Tuning a minibinder against a bacterial peptidase domain

The target is a peptidase A2 domain-containing protein from an Anaerolineae bacterium, possibly just one domain of it. Its binding site combines a short helical stretch with neighbouring strands and loops.

Target sequence: MTRITLRVYRDPGQADVFLNIKRKDGGYDKRAAIVDTGAEVSLLPSFLMNVLDFRPSERGAFTIEQAGIAKQTFQAVETYITAFLEDEAGNRTNEFEILAWFADASDILLGFDGVLELAVLHLDMLNLSGYLEFL

The starting design is a 75-residue minibinder: MLTKEERERARRLIEKAIEASKENPVLNFWFKGMLEFLEIVEETGDEEYYRLFQAVLEGDFPRYLREYGLEYILQ

In silico complex, binder last:
């Protein structure tokens, strides 16, 4: 069982964690990823396609019709990436294979498929604390 | 580290690749990402990202061009 402590913010309300994503060169690209329980598939900035190790899904490039709250229609490429989570204390998960879209975005959004769905999420906005707990 | 001339050449080649790949959406997306990557490297001057960009420009970029019949872009 592994607990990953989230960084929790106010103004705007947000929680993030470090995502270490495997690169083609064998290293890892460490980036803050926003925990997004409104997203089924994680989202990555498109330029990272040049850097990261990934395998494409059968879906390829497509236009996404967002169903949900803060949506928009956009172009994306669906892939599988290999990554692990890390917190500020240096606690780390095992590696996951995560379904992710590369798209015109500036932030990384961490969605359910292959990662959040495997965890208990605790978020306390009164104390600005939270964690993801994996078995 | 790329010179100004090398960056200008790279930009031209990437732009040609973007135009030539309109009918292959995944490849087109990858080339567009490469142009964005160059812009980030130029704006930030980040040495590791500069190294990674150069590795792509010398490795995967020409390899994908050859694989998709676009090596004429390299001249």
């Amino acid at each position: 069982m592994t607990r990953i402590t989230l960084r929790v913010y106010r103004d705007p309300g947000q929680a993030d964690v470090f995502l270490n994503i495997k690169r083609k060169d064998g290293g890892y690209d460490k980036r803050a990823a926003i925990v997004d329980t409104g997203a089924e598939v994680s989202l990555l900035p498109s330029f990272l396609m040049n850097v990261l190790d990934f395998r494409p899904s059968e879906r390829g490039a497509f236009t996404i019709e967002q169903a949900g709250i803060a949506k928009q229609t956009f172009q994306a490429v669906e892939t599988y990436i290999t990554a692990f989570l890390e917190d500020e204390a240096g606690n780390r998960t095992n590696e996951f294979e995560i379904l992710a879209w590369f798209a015109d975005a500036s932030d990384i959004l961490l969605g359910f498929d292959g990662v959040l769905e495997l965890a208990v999420l605790h978020l306390d906005m009164l104390n600005l604390s939270g964690y993801l707990e994996f078995l | 580290m790329l010179t100004k001339e090398e960056r200008e050449r790279a930009r031209r080649l990437i732009e040609k690749a973007i135009e030539a790949s309109k009918e292959n959406p995944v490849l087109n997306f990858w080339f567009k990402g490469m142009l964005e990557f160059l812009e980030i490297v130029e704006e930030t001057g980040d040495e590791e990202y500069y190294r990674l960009f150069q590795a792509v420009l010398e490795g995967d970029f020409p390899r994908y061009l050859r694989e998709y019949g676009l090596e004429y872009i390299l001249q």

All structures and outcomes here come from a structural model, so they are plausible predictions that no experiment has checked. Each variant makes one replacement in the binder and is compared with the working design, the best so far.

Problem: Binder L52, in helix 3, only grazes target R23, D25 and V51. What does L52→V do?

Solution: It scores below the working design. Valine rests against target V51, but binder R51 loses its salt bridge to target D25, which may explain the drop.

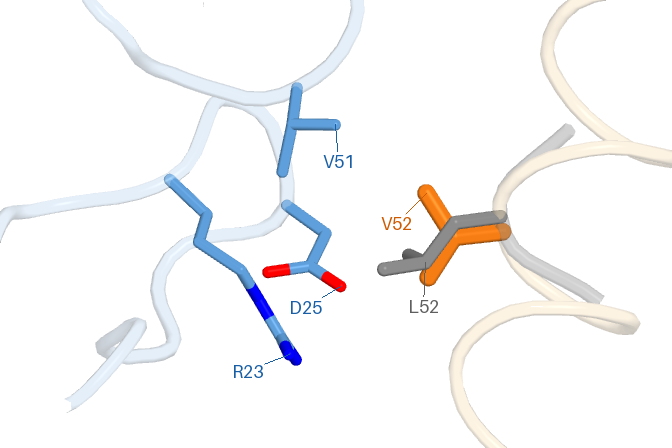
L52→V beside target R23, D25 and V51, with the old side chain gray, the new one orange and target residues blue. These views use one predicted model apiece and draw its polar contacts as dashes; only those that persist from model to model count as bonds in the text.

Problem: Binder M34, in helix 2, touches target N50 and shares a backbone hydrogen bond with it. How does M34→P fare?

Solution: It is predicted to be very damaging, and the model cannot place the binder reliably. Proline lacks a backbone NH and probably distorts the helix.

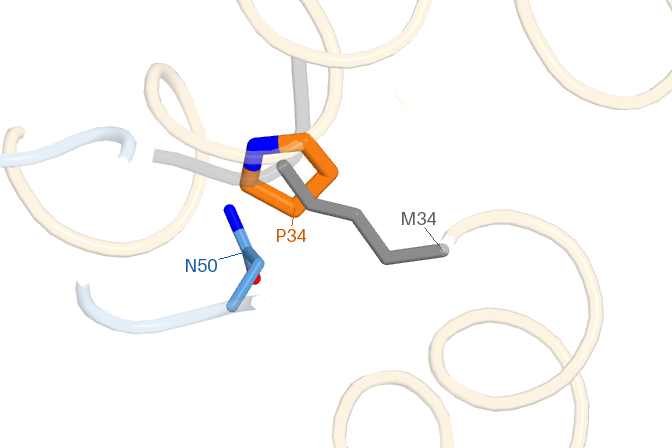
M34→P with target N50.

Problem: Binder W30, in helix 2, lies against target M49 and N50 and hydrogen-bonds to the M49 backbone. What about W30→Y?

Solution: The modelled interaction gets weaker. Tyrosine touches both residues but loses the bond to M49, which likely depends on tryptophan's ring NH.

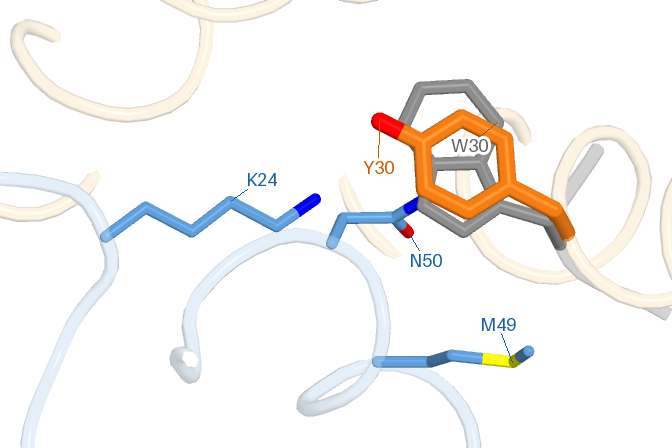
W30→Y with target K24, M49 and N50.

Problem: What if L52→D changes the leucine that skims target R23, D25 and V51?

Solution: This variant scores far above the working design and takes its place. Aspartate forms a salt bridge with target R23, while binder E48 loses its own and binder R51 no longer crowds that arginine. Better charge pairing probably outweighs the losses, which include binder Y49's hydrogen bond to target D29.

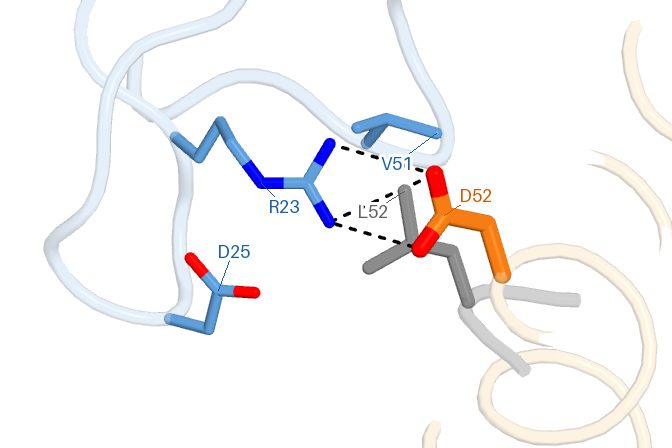
L52→D with target R23, D25 and V51.

Problem: Binder P25, in helix 2, brushes target A61. Does P25→F matter?

Solution: It is predicted to be tolerated, scoring about the same, so proline stays. The ring reaches target A61, F62 and Q75, but that extra contact apparently adds little.

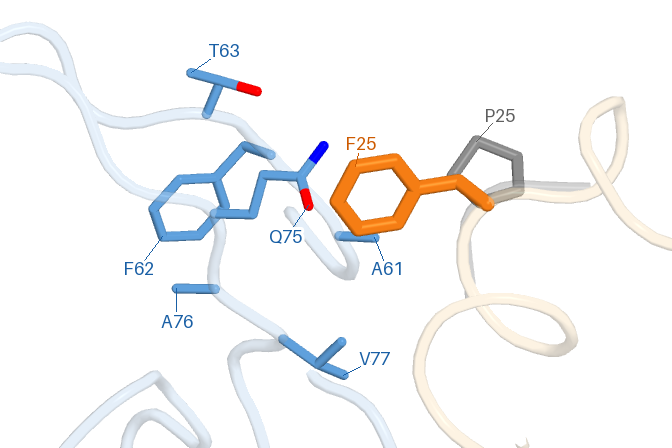
P25→F near target A61, F62 and Q75.

Problem: Binder I40, in helix 2, leans on target F47. What comes of I40→F?

Solution: It is expected to hurt. The F47 contact remains, and binder Y49 even gains contacts with target D29 and L48. The ring may be too bulky, though the contacts don't show why.

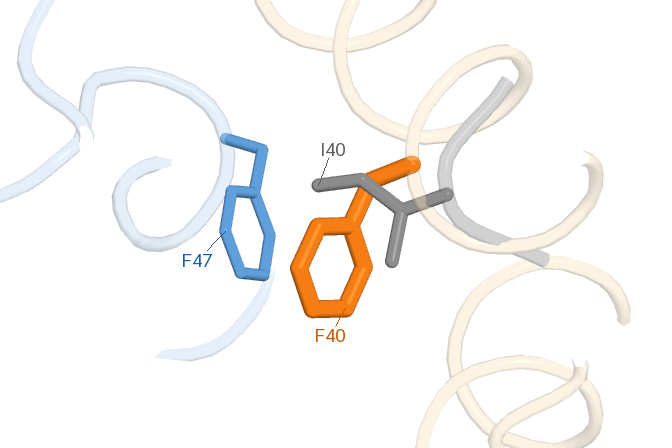
I40→F with target F47.

Problem: Binder D52 now pairs with target R23. What happens with D52→K?

Solution: The modelled interaction gets much weaker. Lysine finds a salt bridge with target D29, but its positive charge sits near R23, and repulsion likely replaces attraction there.

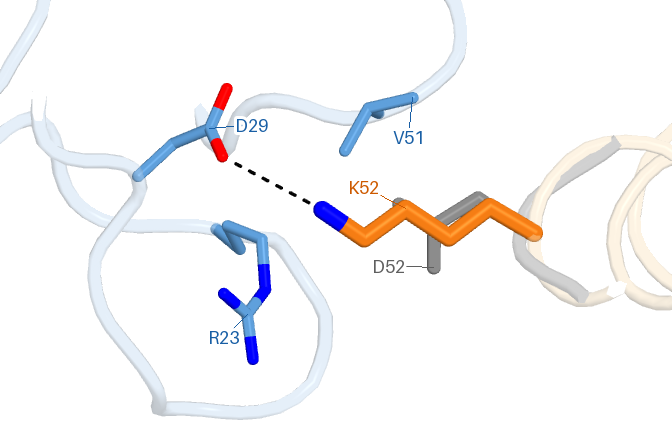
D52→K with target R23, D29 and V51.

Problem: Binder Y64, in helix 3, hydrogen-bonds to target K24. How does Y64→D compare?

Solution: It scores far below the working design, with no dependable binding arrangement. An acid near lysine sounds attractive, but tyrosine's reach or its support of the fold may matter more.

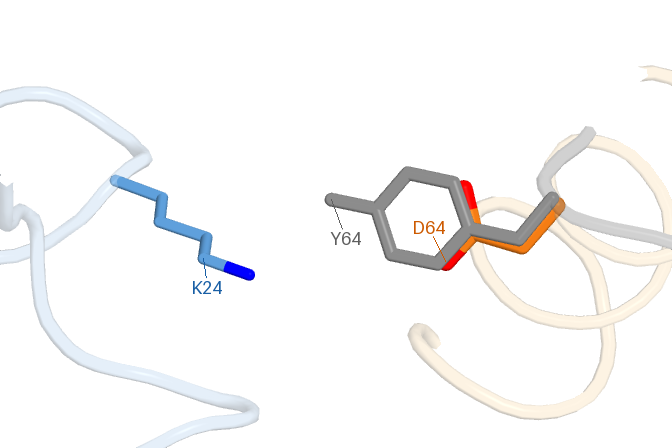
Y64→D with target K24.

Problem: Binder F37, in helix 2, nestles against target F47, N50 and V51. What does F37→Y change?

Solution: The replacement is expected to hurt badly, although it touches the same residues. Perhaps this largely nonpolar spot cannot accommodate an added hydroxyl.

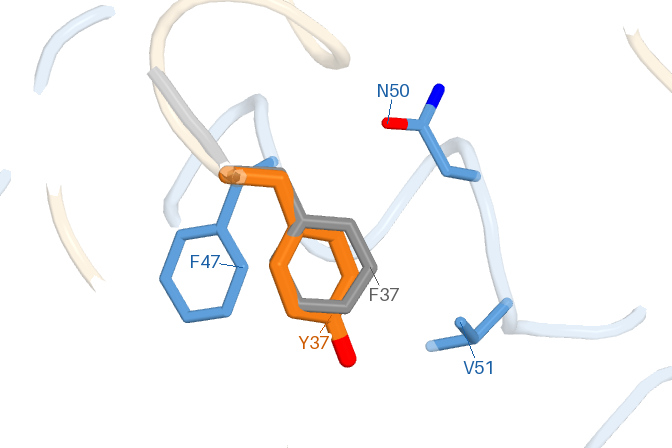
F37→Y with target F47, N50 and V51.

Problem: How does I40→V affect the isoleucine's contact with target F47?

Solution: The modelled interaction weakens, though valine still touches F47. With phenylalanine also scoring lower, isoleucine's size and shape seem to fit best.

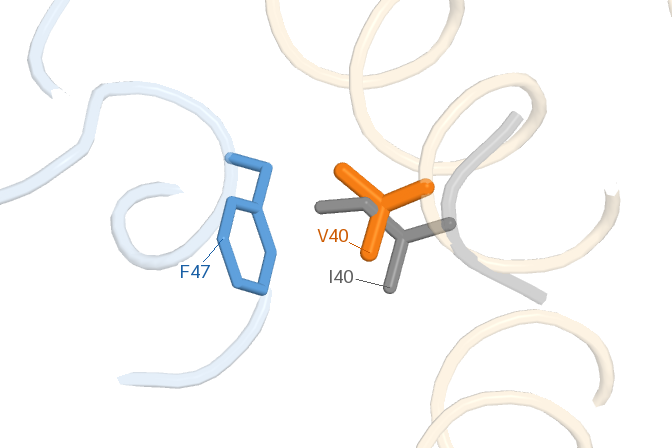
I40→V with target F47.

Problem: Binder W30 still bonds to the backbone of target M49. What does W30→Y do with D52 present?

Solution: This time it is predicted to be severely damaging. The M49 bond disappears again, and binder Y64 also loses its bond to target K24, which may deepen the cost.

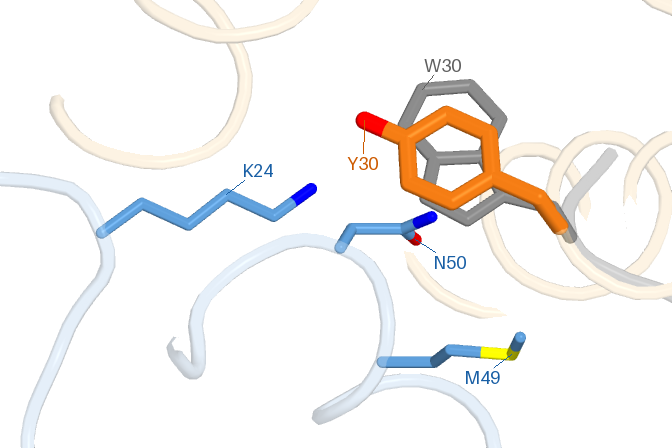
W30→Y in the D52 design, with target K24, M49 and N50.

Problem: Binder M34 retains its backbone hydrogen bond with target N50. Where does M34→Q land?

Solution: It scores far below the working design, and the binder's position becomes uncertain. Glutamine suits helices, so this result and proline's together suggest that methionine's nonpolar side chain matters, perhaps to the binder's own core.

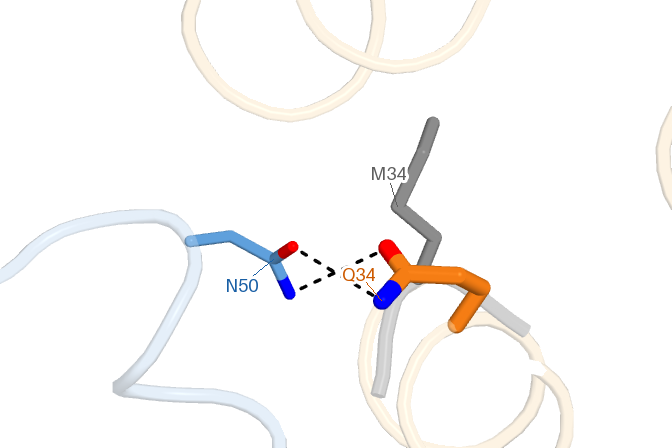
M34→Q with target N50.

Problem: Binder Y49, in helix 3, touches and hydrogen-bonds to target R31. What follows from Y49→F?

Solution: It is expected to hurt. The ring now meets target F47 instead of R31, suggesting that the hydroxyl anchors it to the arginine.

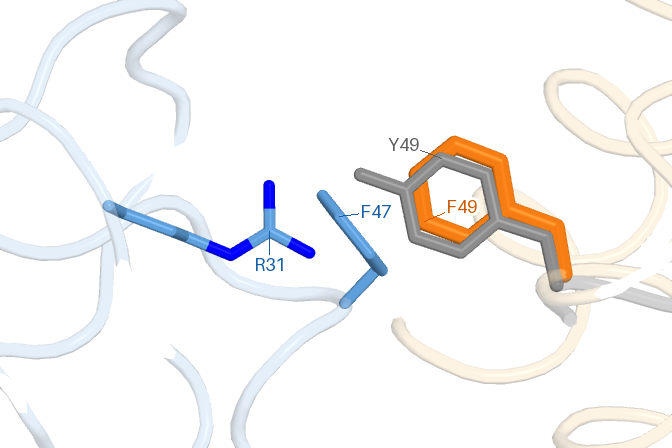
Y49→F with target R31 and F47.

Problem: Returning to binder D52 and its salt bridge with target R23, what about D52→Y?

Solution: The modelled interaction becomes far weaker. Tyrosine touches R23 and hydrogen-bonds to it, but a neutral partner is apparently a poor substitute for a negative charge.

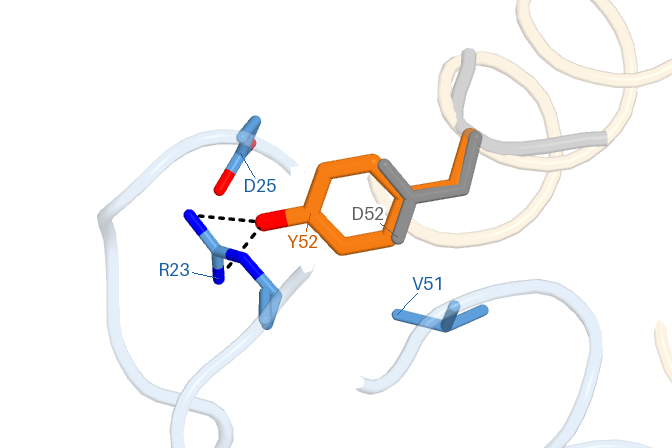
D52→Y with target R23, D25 and V51.

Problem: Binder F29, in helix 2, contacts target S46, M49, Q75, A76, V77 and F102. How does F29→M do?

Solution: It is predicted to be advantageous and joins the working design. Methionine keeps those contacts except F102, while binder P25 settles against target A61 and binder D52 against target V51. A flexible side chain may let the binder seat more closely.

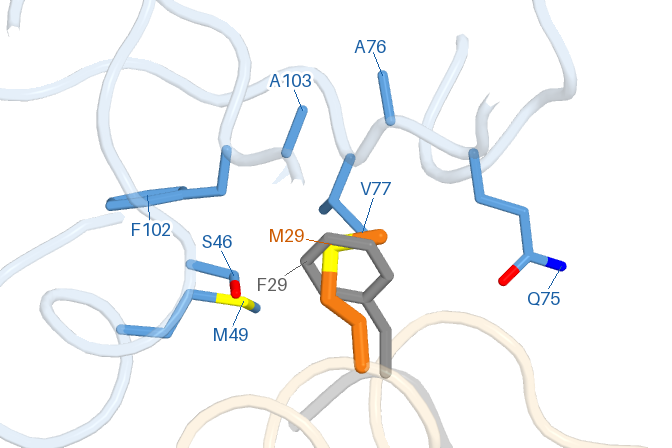
F29→M among target S46, M49, Q75, A76, V77 and F102.

Problem: What does F37→W do where the phenylalanine meets target F47, N50 and V51?

Solution: It scores far below the working design. Tryptophan adds hydrogen bonds to target N50 and the F47 backbone, but binder E36 loses its bond to target S46 and binder Y49 its packing against target R31. As with tyrosine, a larger, more polar ring seems to fit poorly.

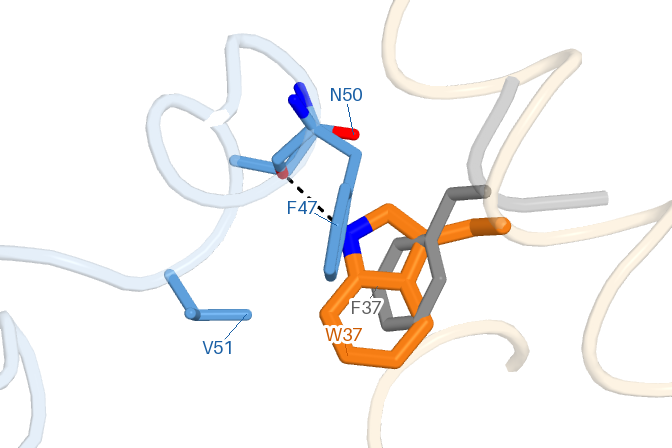
F37→W with target F47, N50 and V51.

Problem: Binder P25 now rests against target A61. What is the effect of P25→G?

Solution: The modelled interaction gets stronger, and glycine is carried forward. It scarcely reaches target A61 and V77, but binder K32 gains a hydrogen bond to target Q75. Since phenylalanine's extra contacts made no real difference, backbone freedom may count for more here than side-chain packing.

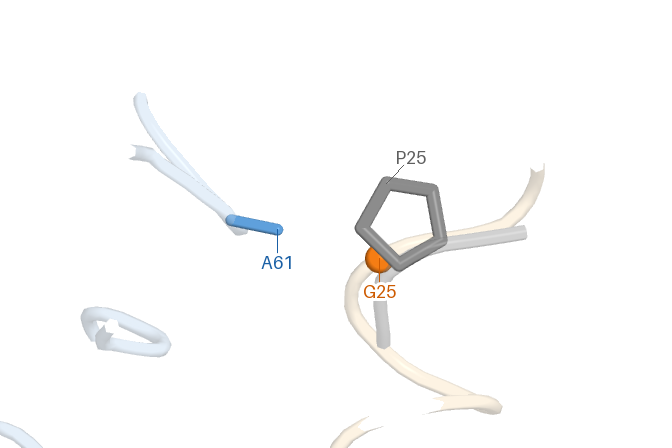
P25→G with target A61.

Problem: Binder W30 still touches target M49 and N50 and bonds to the M49 backbone. What about W30→M?

Solution: It is expected to hurt. Methionine touches target M49 and F54 but, like tyrosine, loses the M49 bond. Binder M34 and F37 also lose contacts with target N50, suggesting that tryptophan helps position its neighbours.

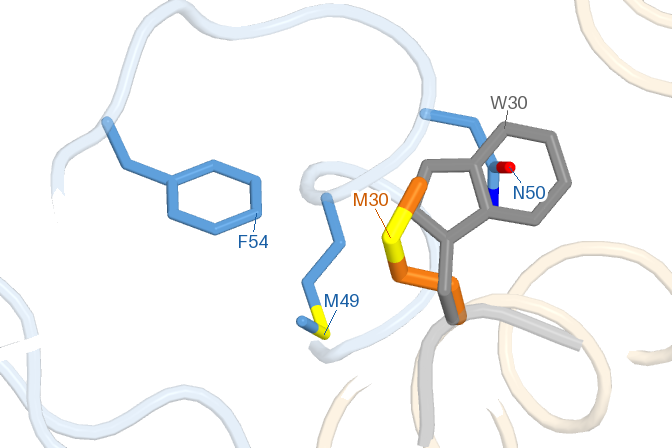
W30→M with target M49, N50 and F54.

The best design overall carries P25→G + F29→M + L52→D. It scores far above the start, and the model is confident of its interface.

Final sequence: MLTKEERERARRLIEKAIEASKENGVLNMWFKGMLEFLEIVEETGDEEYYRDFQAVLEGDFPRYLREYGLEYILQ

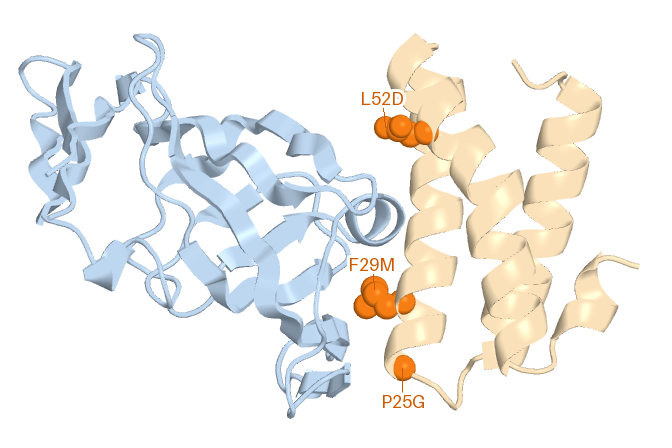
The whole final complex, with the target pale blue, the binder pale orange and side chains that differ from the start as orange spheres.

For this target, the predictions favor a largely nonpolar binder helix 2 against the target's helical stretch. Binder W30 bonds to the backbone of target M49, M34 meets target N50, and F37 and I40 cover target F47. Flexible methionine at binder position 29 suits the patch around target V77, and glycine suits position 25.

On helix 3, the predictions favor polar partners for the target's positive residues: binder D52 for R23, Y49 for R31, and Y64 for K24, which also pairs with binder D60.

They disfavor a positive or neutral residue at binder position 52, proline or glutamine at 34, larger rings at 37, resizing I40, and giving up the hydrogen-bonding side chains of W30, Y49 or Y64. Extra contacts alone do not reliably improve predicted binding.